The target was the arsenical resistance operon transcriptional repressor ArsD from Bacillota, possibly a single domain of it.

Target sequence: MENQTKTKIIVYGLKNDAPAQSGGCGCGPEGCGPQATMGEMYDEMVADLSGKMDNLEFEFIDVMENDLDDESEVVDLMKKEFPIPYVQINDKLRFYGGISSQAIYNDITKA

Starting nanobody binder, numbered sequentially: QVQLQESGGGLVAAGGSLRLSCAASGNLSSLLLVGWYRQAPGKERELVASIARRGYTEYADSVKGRFTISRDNAKNTVYLAMASLKPEDTAVYYCAALRPRTFGVVDLGELEYDYWGQGTQVTVSS

Predicted complex (target, then binder):
Amino acid sequence: MENQTKTKIIVYGLKNDAPAQSGGCGCGPEGCGPQATMGEMYDEMVADLSGKMDNLEFEFIDVMENDLDDESEVVDLMKKEFPIPYVQINDKLRFYGGISSQAIYNDITKA
Amino acid sequence: QVQLQESGGGLVAAGGSLRLSCAASGNLSSLLLVGWYRQAPGKERELVASIARRGYTEYADSVKGRFTISRDNAKNTVYLAMASLKPEDTAVYYCAALRPRTFGVVDLGELEYDYWGQGTQVTVSS
């Protein structure tokens, strides 16, 4: 069977900033360490999903370095103060506030 | 945990005015988004208006210019002022609110909001 077109995953965020936290340090095994930036979280997501799935395309769009369509869902969420990063899958925004490989995998495979 | 209580519904003649109130049991200024939705019999629930924490507002096309959403943080209340009412505005009106989250799903259906009121009936007679 001819394959589907690739699944396009776009992350909107600030490459060098960490996402906001809900009120505290998200401590790892060694205590409160530095948080990953959105760019680093994106890179981790790309590596993880590429190991699990084929036919994925990835893009990171820095919201400070790009002209966004004023009528887009991205700008609408920004005006409503939903926290970045946003994850778009096949032209539909699906998640906000973080980049979760598991959530993205589940969303793609449930369709 | 926030509870929402709508009031101000009732029977009104076409062309009339009504103001709905949505009283929140918690700190209204901490909510990310508060919206008014309505559902007429046999129809899907639809957005009427919403107001974000910093005052950004949205309106359904069918109510633009006739309805105004506003908030009073001191009274923990969101209002929907409805003017030039039409029979097609007849519905149960619901208040809904979304808390800030560090992570969430973008789904603009009814399951996106954390809190819903029980609804208030608005009936516009011709």

All structures and binding effects reported here were predicted by computation, and none was measured in a laboratory.

The first mutant carried isoleucine in place of binder Leu32 (CDR1) and alanine in place of Gly104 (CDR3). Leu32 had rested against target Glu81 and Phe82, and Gly104 had formed a backbone hydrogen bond with target Tyr96. The pair was predicted to leave affinity far below that of the starting design. No reliable pose emerged. A methyl group might have crowded the backbone pairing, but the substitutions were not separated.

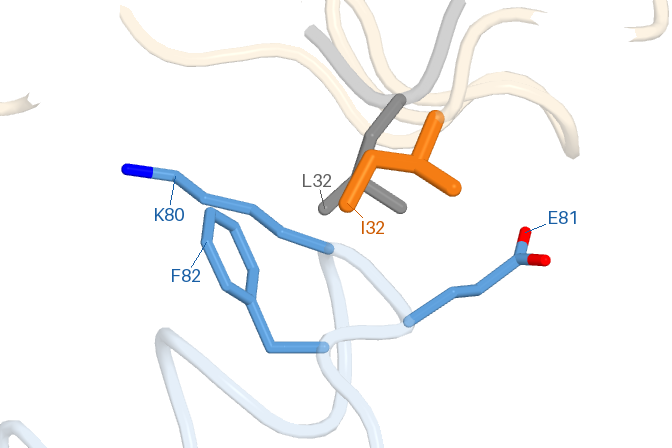
Isoleucine in place of Leu32 near target Lys80, Glu81 and Phe82, with the old side chain gray, the new one orange and target residues blue. Only one of the repeated predictions is pictured each time, with dashes for its possible hydrogen bonds; the text counts only contacts that most of the models share.

The next mutant had histidine in place of Glu58 (CDR2) and valine in place of Arg101 (CDR3). Glu58 had formed a salt bridge with target Lys80 while lying near the like-charged Asp76, and Arg101 had grazed target Pro83 and Tyr96. With both present, predicted binding fell sharply. The complex could not be modelled with confidence, and either substitution might have been responsible.

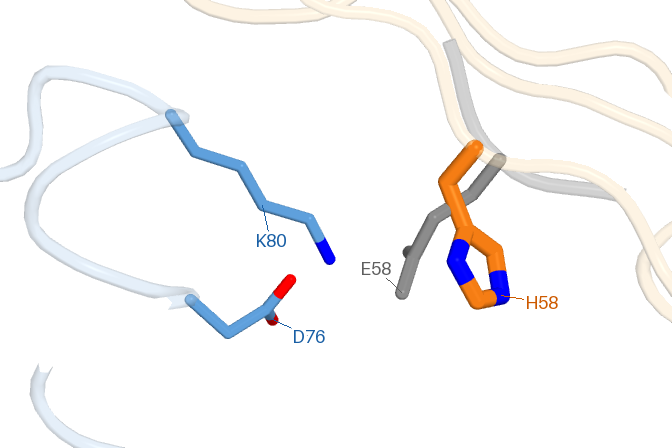
Histidine in place of Glu58, with target Asp76 and Lys80.

Three CDR3 substitutions followed: valine in place of Leu98, tyrosine in place of Gly104 and histidine in place of Leu108. Leu98 had packed against target Phe82, Gly104 had paired with target Tyr96, and Leu108 had made no lasting contact. In prediction, this was a regression from the current lead, still the starting design. The pose was uncertain, possibly because an aromatic ring did not fit where glycine had been.

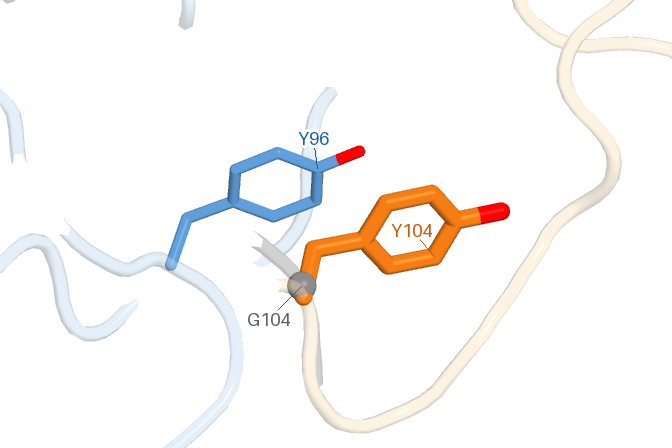
Tyrosine in place of Gly104, with target Tyr96.

Tryptophan was then tried alone in place of Glu58, the salt-bridge partner of target Lys80. This substitution was predicted to disfavor binding. The indole only brushed target Asp76 and Lys80, apparently giving up the charge pair without useful packing in return.

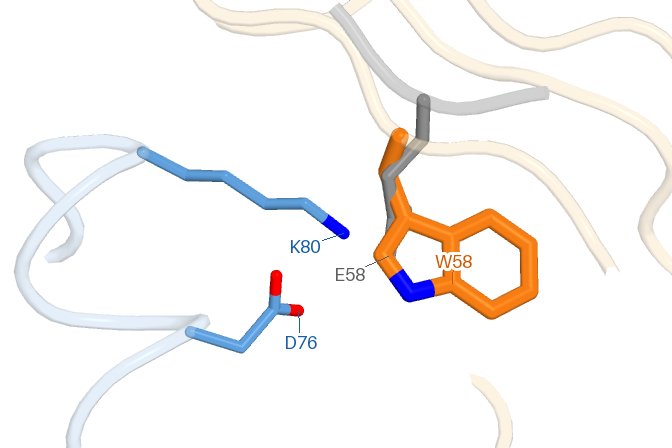
Tryptophan in place of Glu58, with target Asp76 and Lys80.

Another mutant had aspartate in place of Tyr56 (CDR2), which had hydrogen-bonded to target Asp76 and lain against Lys79 and Lys80. The binder bearing it was predicted to hold the target less well than the current lead. No dependable pose was found. Aspartate presumably lacked the ring's packing surface and might have repelled Asp76.

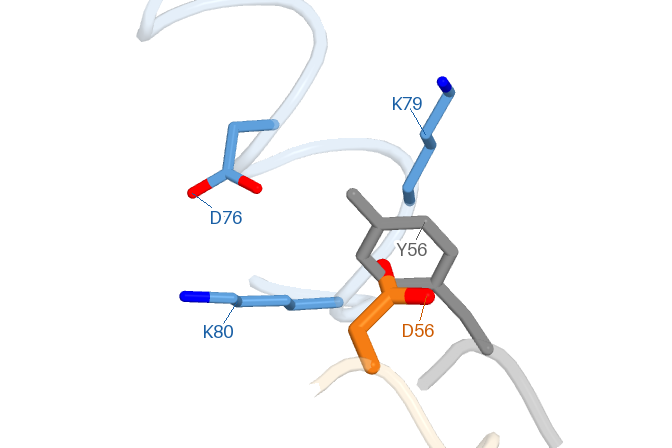
Aspartate in place of Tyr56, with target Asp76, Lys79 and Lys80.

Glycine in place of Ala52 (CDR2) was combined with phenylalanine in place of Leu98 and leucine in place of Arg101. The old residues had touched target Lys80, Phe82 and, lightly, Pro83 and Tyr96, respectively. The prediction flagged a loss of affinity. Phe98 and Leu101 kept their predecessors' partners, but Gly52 merely skimmed target Glu81, and binder Tyr56 lost its hydrogen bond to Asp76. These CDR2 losses may have outweighed new packing of binder Phe103 on target Ala103 and binder Val106 on target Leu77.

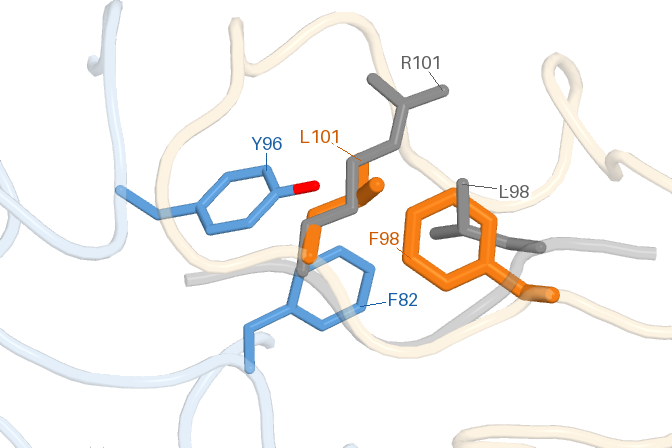
Phenylalanine in place of Leu98 and leucine in place of Arg101, with target Phe82 and Tyr96.

The following mutant carried glutamine in place of Leu32 and leucine in place of Val106 (CDR3). Leu32 had contacted target Glu81 and Phe82, while Val106 had packed against target Leu93 and Arg94 and hydrogen-bonded to Arg94 through its backbone. The pair appeared to raise predicted affinity, and this mutant became the current lead. Gln32 hydrogen-bonded to the backbone of target Lys80 and Glu81 and still lay against Phe82. Leu106 kept the valine's contacts and also reached target Tyr96. Both the amide and the longer hydrophobic side chain could have contributed.

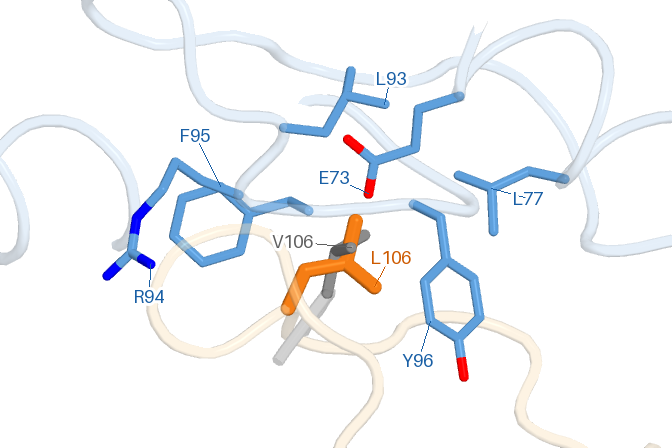
Leucine in place of Val106, with target Glu73, Leu77, Leu93, Arg94, Phe95 and Tyr96.

Next came histidine in place of Thr102 (CDR3), which had touched target Gln21, and tryptophan in place of Gly104, the backbone partner of target Tyr96. With these in place, computed binding dropped far below that of the current lead. No credible pose remained, suggesting that the loop could not accommodate one or both rings.

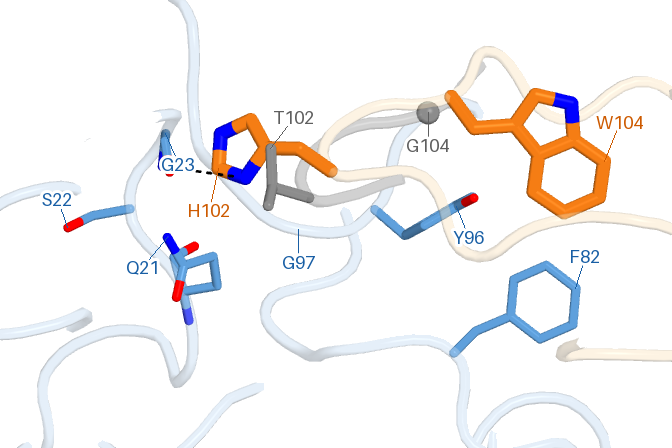
Tryptophan in place of Gly104 and histidine in place of Thr102, with target Gln21, Ser22, Gly23, Phe82, Tyr96 and Gly97.

Aspartate was introduced in place of Glu58, which had sat between the attraction of target Lys80 and the repulsion of Asp76. The result was a predicted improvement, and the mutant became the current lead. Asp58 kept both charge interactions and also packed against Lys80, while binder Leu106 gained contact with target Phe95. The shorter side chain probably fitted this site more snugly.

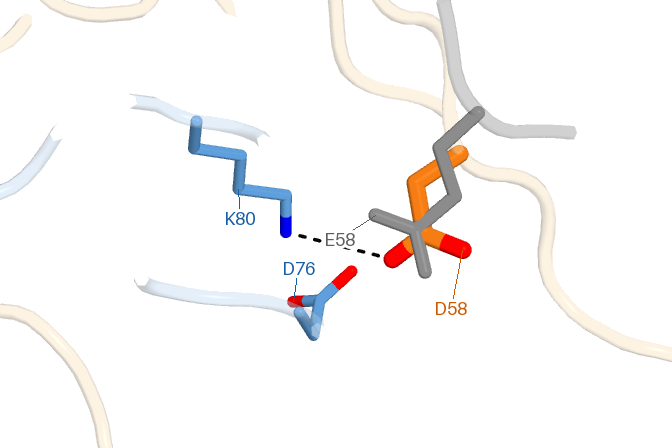
Aspartate in place of Glu58, with target Asp76 and Lys80.

A further mutant had tryptophan in place of Val105 (CDR3), which had rested on target Phe95. This substitution disfavored binding in the model. Trp105 touched both Arg94 and Phe95 of the target, binder Arg53 gained a salt bridge with target Glu81, and binder Phe103 reached target Gly97. These added contacts did not explain the decline.

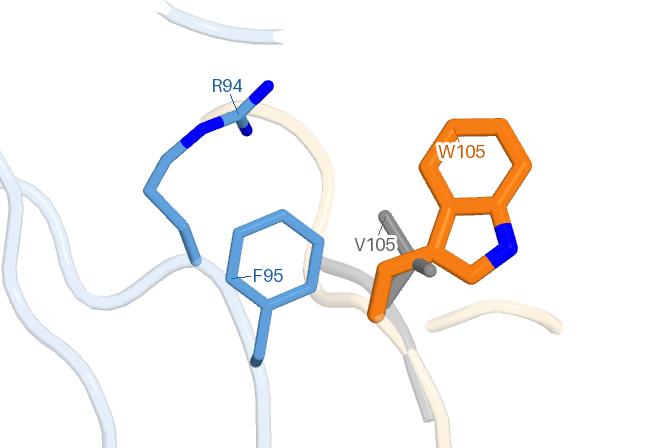
Tryptophan in place of Val105, with target Arg94 and Phe95.

Phenylalanine was tested in place of Arg101, which had only glancing contact with target Pro83 and Tyr96. This binder was predicted to attach far less well than the current lead. Phe101 grazed the same residues and target Gln21, so the contacts offered little explanation. Arginine may instead have supported the shape of the loop.

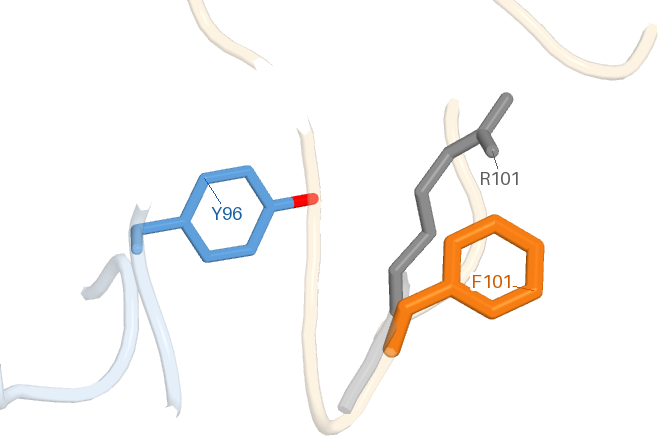
Phenylalanine in place of Arg101, with target Tyr96.

Aspartate in place of Thr102 was paired with leucine in place of Phe103 (CDR3). Thr102 had touched target Gln21, and Phe103 had covered target Phe95, Gly98 and Ser100. The computation flagged a large loss of affinity. Asp102 stayed against Gln21, but Leu103 packed only on target Gly97. Lost aromatic packing was a plausible cause, although the added charge could not be excluded.

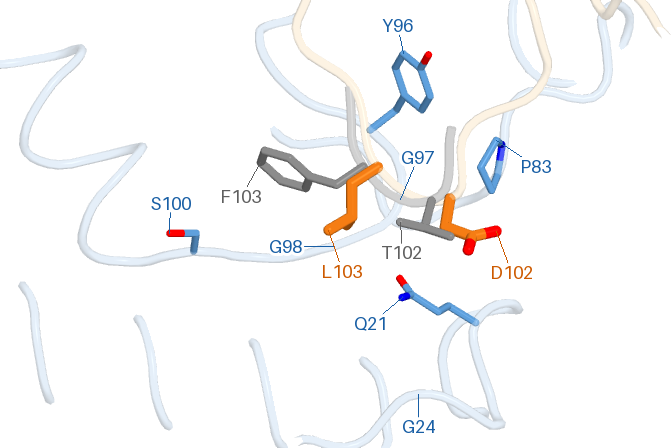
Aspartate in place of Thr102 and leucine in place of Phe103, with target Gln21, Gly24, Pro83, Tyr96, Gly97, Gly98 and Ser100.

The next mutant combined proline in place of Asp58, serine in place of Thr102 and asparagine in place of Asp107 (CDR3). Asp58 had formed the salt bridge with target Lys80 near Asp76, Thr102 had contacted target Gln21, and Asp107 had brushed target Arg94. The set appeared to leave predicted affinity higher, and it was carried forward as the current lead. The new residues made only light contacts: Pro58 with Asp76 and Lys80, Ser102 with target Pro83, Tyr96 and Gly97, and Asn107 with Arg94. Binder Arg54 gained a backbone hydrogen bond to target Glu81. That bond and relief of the repulsion from Asp76 may have offset the lost salt bridge. Since tryptophan had also removed the charge, compactness at position 58 seemed to matter as well.

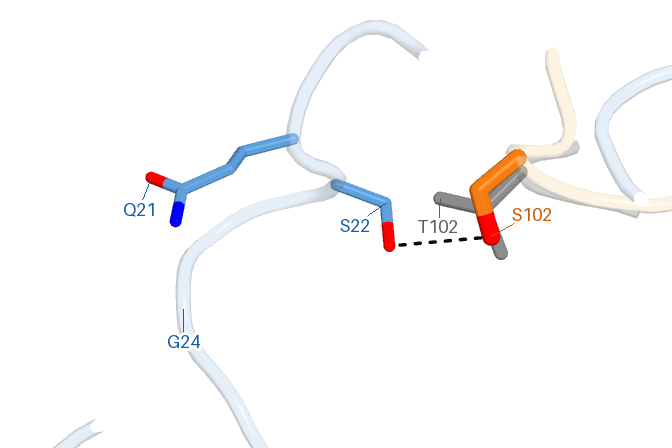
Serine in place of Thr102, with target Gln21, Ser22 and Gly24.

Glycine in place of Arg54 (CDR2) was then joined with lysine in place of Arg101 and isoleucine in place of Leu108. Arg54 had held target Glu81 by a salt bridge, packing and a backbone hydrogen bond. Arg101 had skimmed target Pro83 and Tyr96, and Leu108 target Lys92 and Arg94. With these substitutions, modelled binding fell. Gly54 scarcely reached Glu81, Lys101 kept the same faint contacts, and Ile108 packed against Lys92. Target Leu77 gained contact with binder Leu106 but lost it with binder Leu111. The released hold on Glu81 was the likeliest cause.

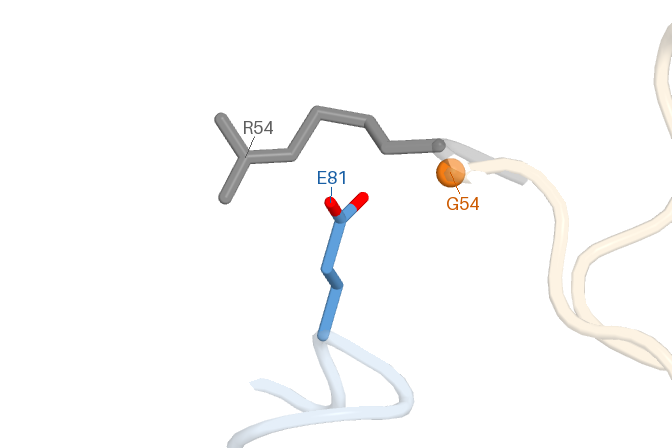
Glycine in place of Arg54, with target Glu81.

Another mutant carried glycine in place of Ser102, serine in place of Gly104 and valine in place of Leu108. Gly104 had bonded to the backbone of target Tyr96, whereas Ser102 had lightly touched target Pro83, Tyr96 and Gly97, and Leu108 target Lys92 and Arg94. In prediction, this was a severe regression from the current lead. As with every other replacement of Gly104, no trustworthy pose resulted. The position seemed intolerant of side chains, although it was never varied alone.

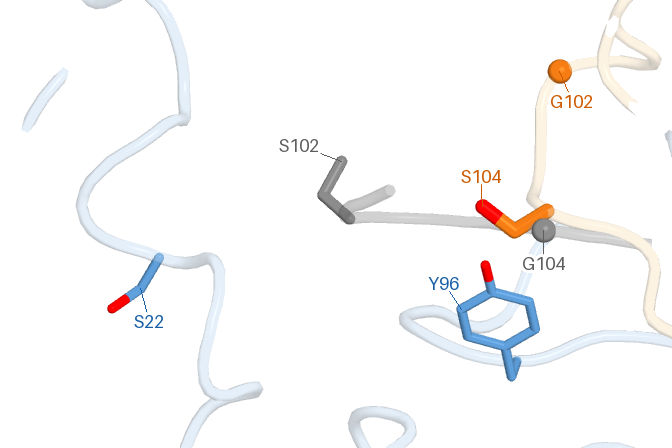
Serine in place of Gly104 and glycine in place of Ser102, with target Ser22 and Tyr96.

In CDR2, lysine in place of Ser50 was combined with tryptophan in place of Arg54 and arginine in place of Tyr56. Ser50 had grazed target Lys80, Arg54 had gripped Glu81, and Tyr56 had engaged Asp76, Lys79 and Lys80. These substitutions were predicted to disfavor binding strongly. The pose was unresolved, perhaps because the Glu81 salt bridge was removed while positive charges were brought near the target's lysines.

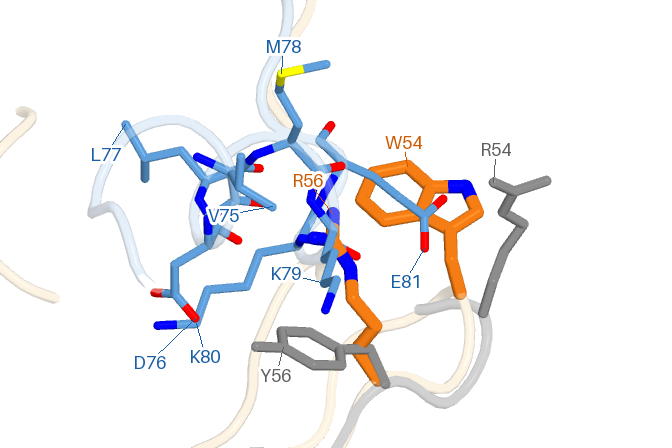
Arginine in place of Tyr56 and tryptophan in place of Arg54, laid onto the earlier design's pose, with target Val75, Asp76, Leu77, Met78, Lys79, Lys80 and Glu81.

The best design overall carried Gln32, Pro58, Ser102, Leu106 and Asn107. It had a confidently modelled interface and was predicted to bind far better than the starting design.

Final sequence: QVQLQESGGGLVAAGGSLRLSCAASGNLSSLQLVGWYRQAPGKERELVASIARRGYTPYADSVKGRFTISRDNAKNTVYLAMASLKPEDTAVYYCAALRPRSFGVLNLGELEYDYWGQGTQVTVSS

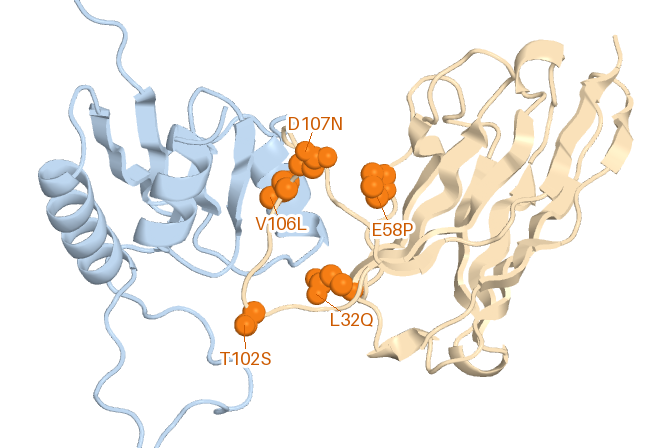
The whole final complex, with the target pale blue, the binder pale orange and side chains differing from the start as orange spheres.

Overall, the predictions favored a binder that engaged two patches of the target. Along the strand from Leu93 to Tyr96, they favored backbone pairing through binder Gly104 and Leu106, an aromatic ring at 103, a small hydrophobic side chain at 105 and leucine's reach at 106. On the helix and loop from Asp76 to Phe82, they favored an amide at binder position 32 for the exposed backbone, tyrosine at 56 for Asp76 and the lysines, and arginine at 54 for Glu81. Binder Leu33, Ala52, Leu98 and Leu111 supplied nonpolar packing around this patch, and position 58 suited a compact residue, not necessarily a charged one.

The predictions argued against tryptophan at 58 or 105, aspartate at 56 and phenylalanine at 101, where arginine was best retained despite its faint contacts. On the evidence of combined substitutions only, they also disfavored replacing Gly104, Phe103 or Arg54.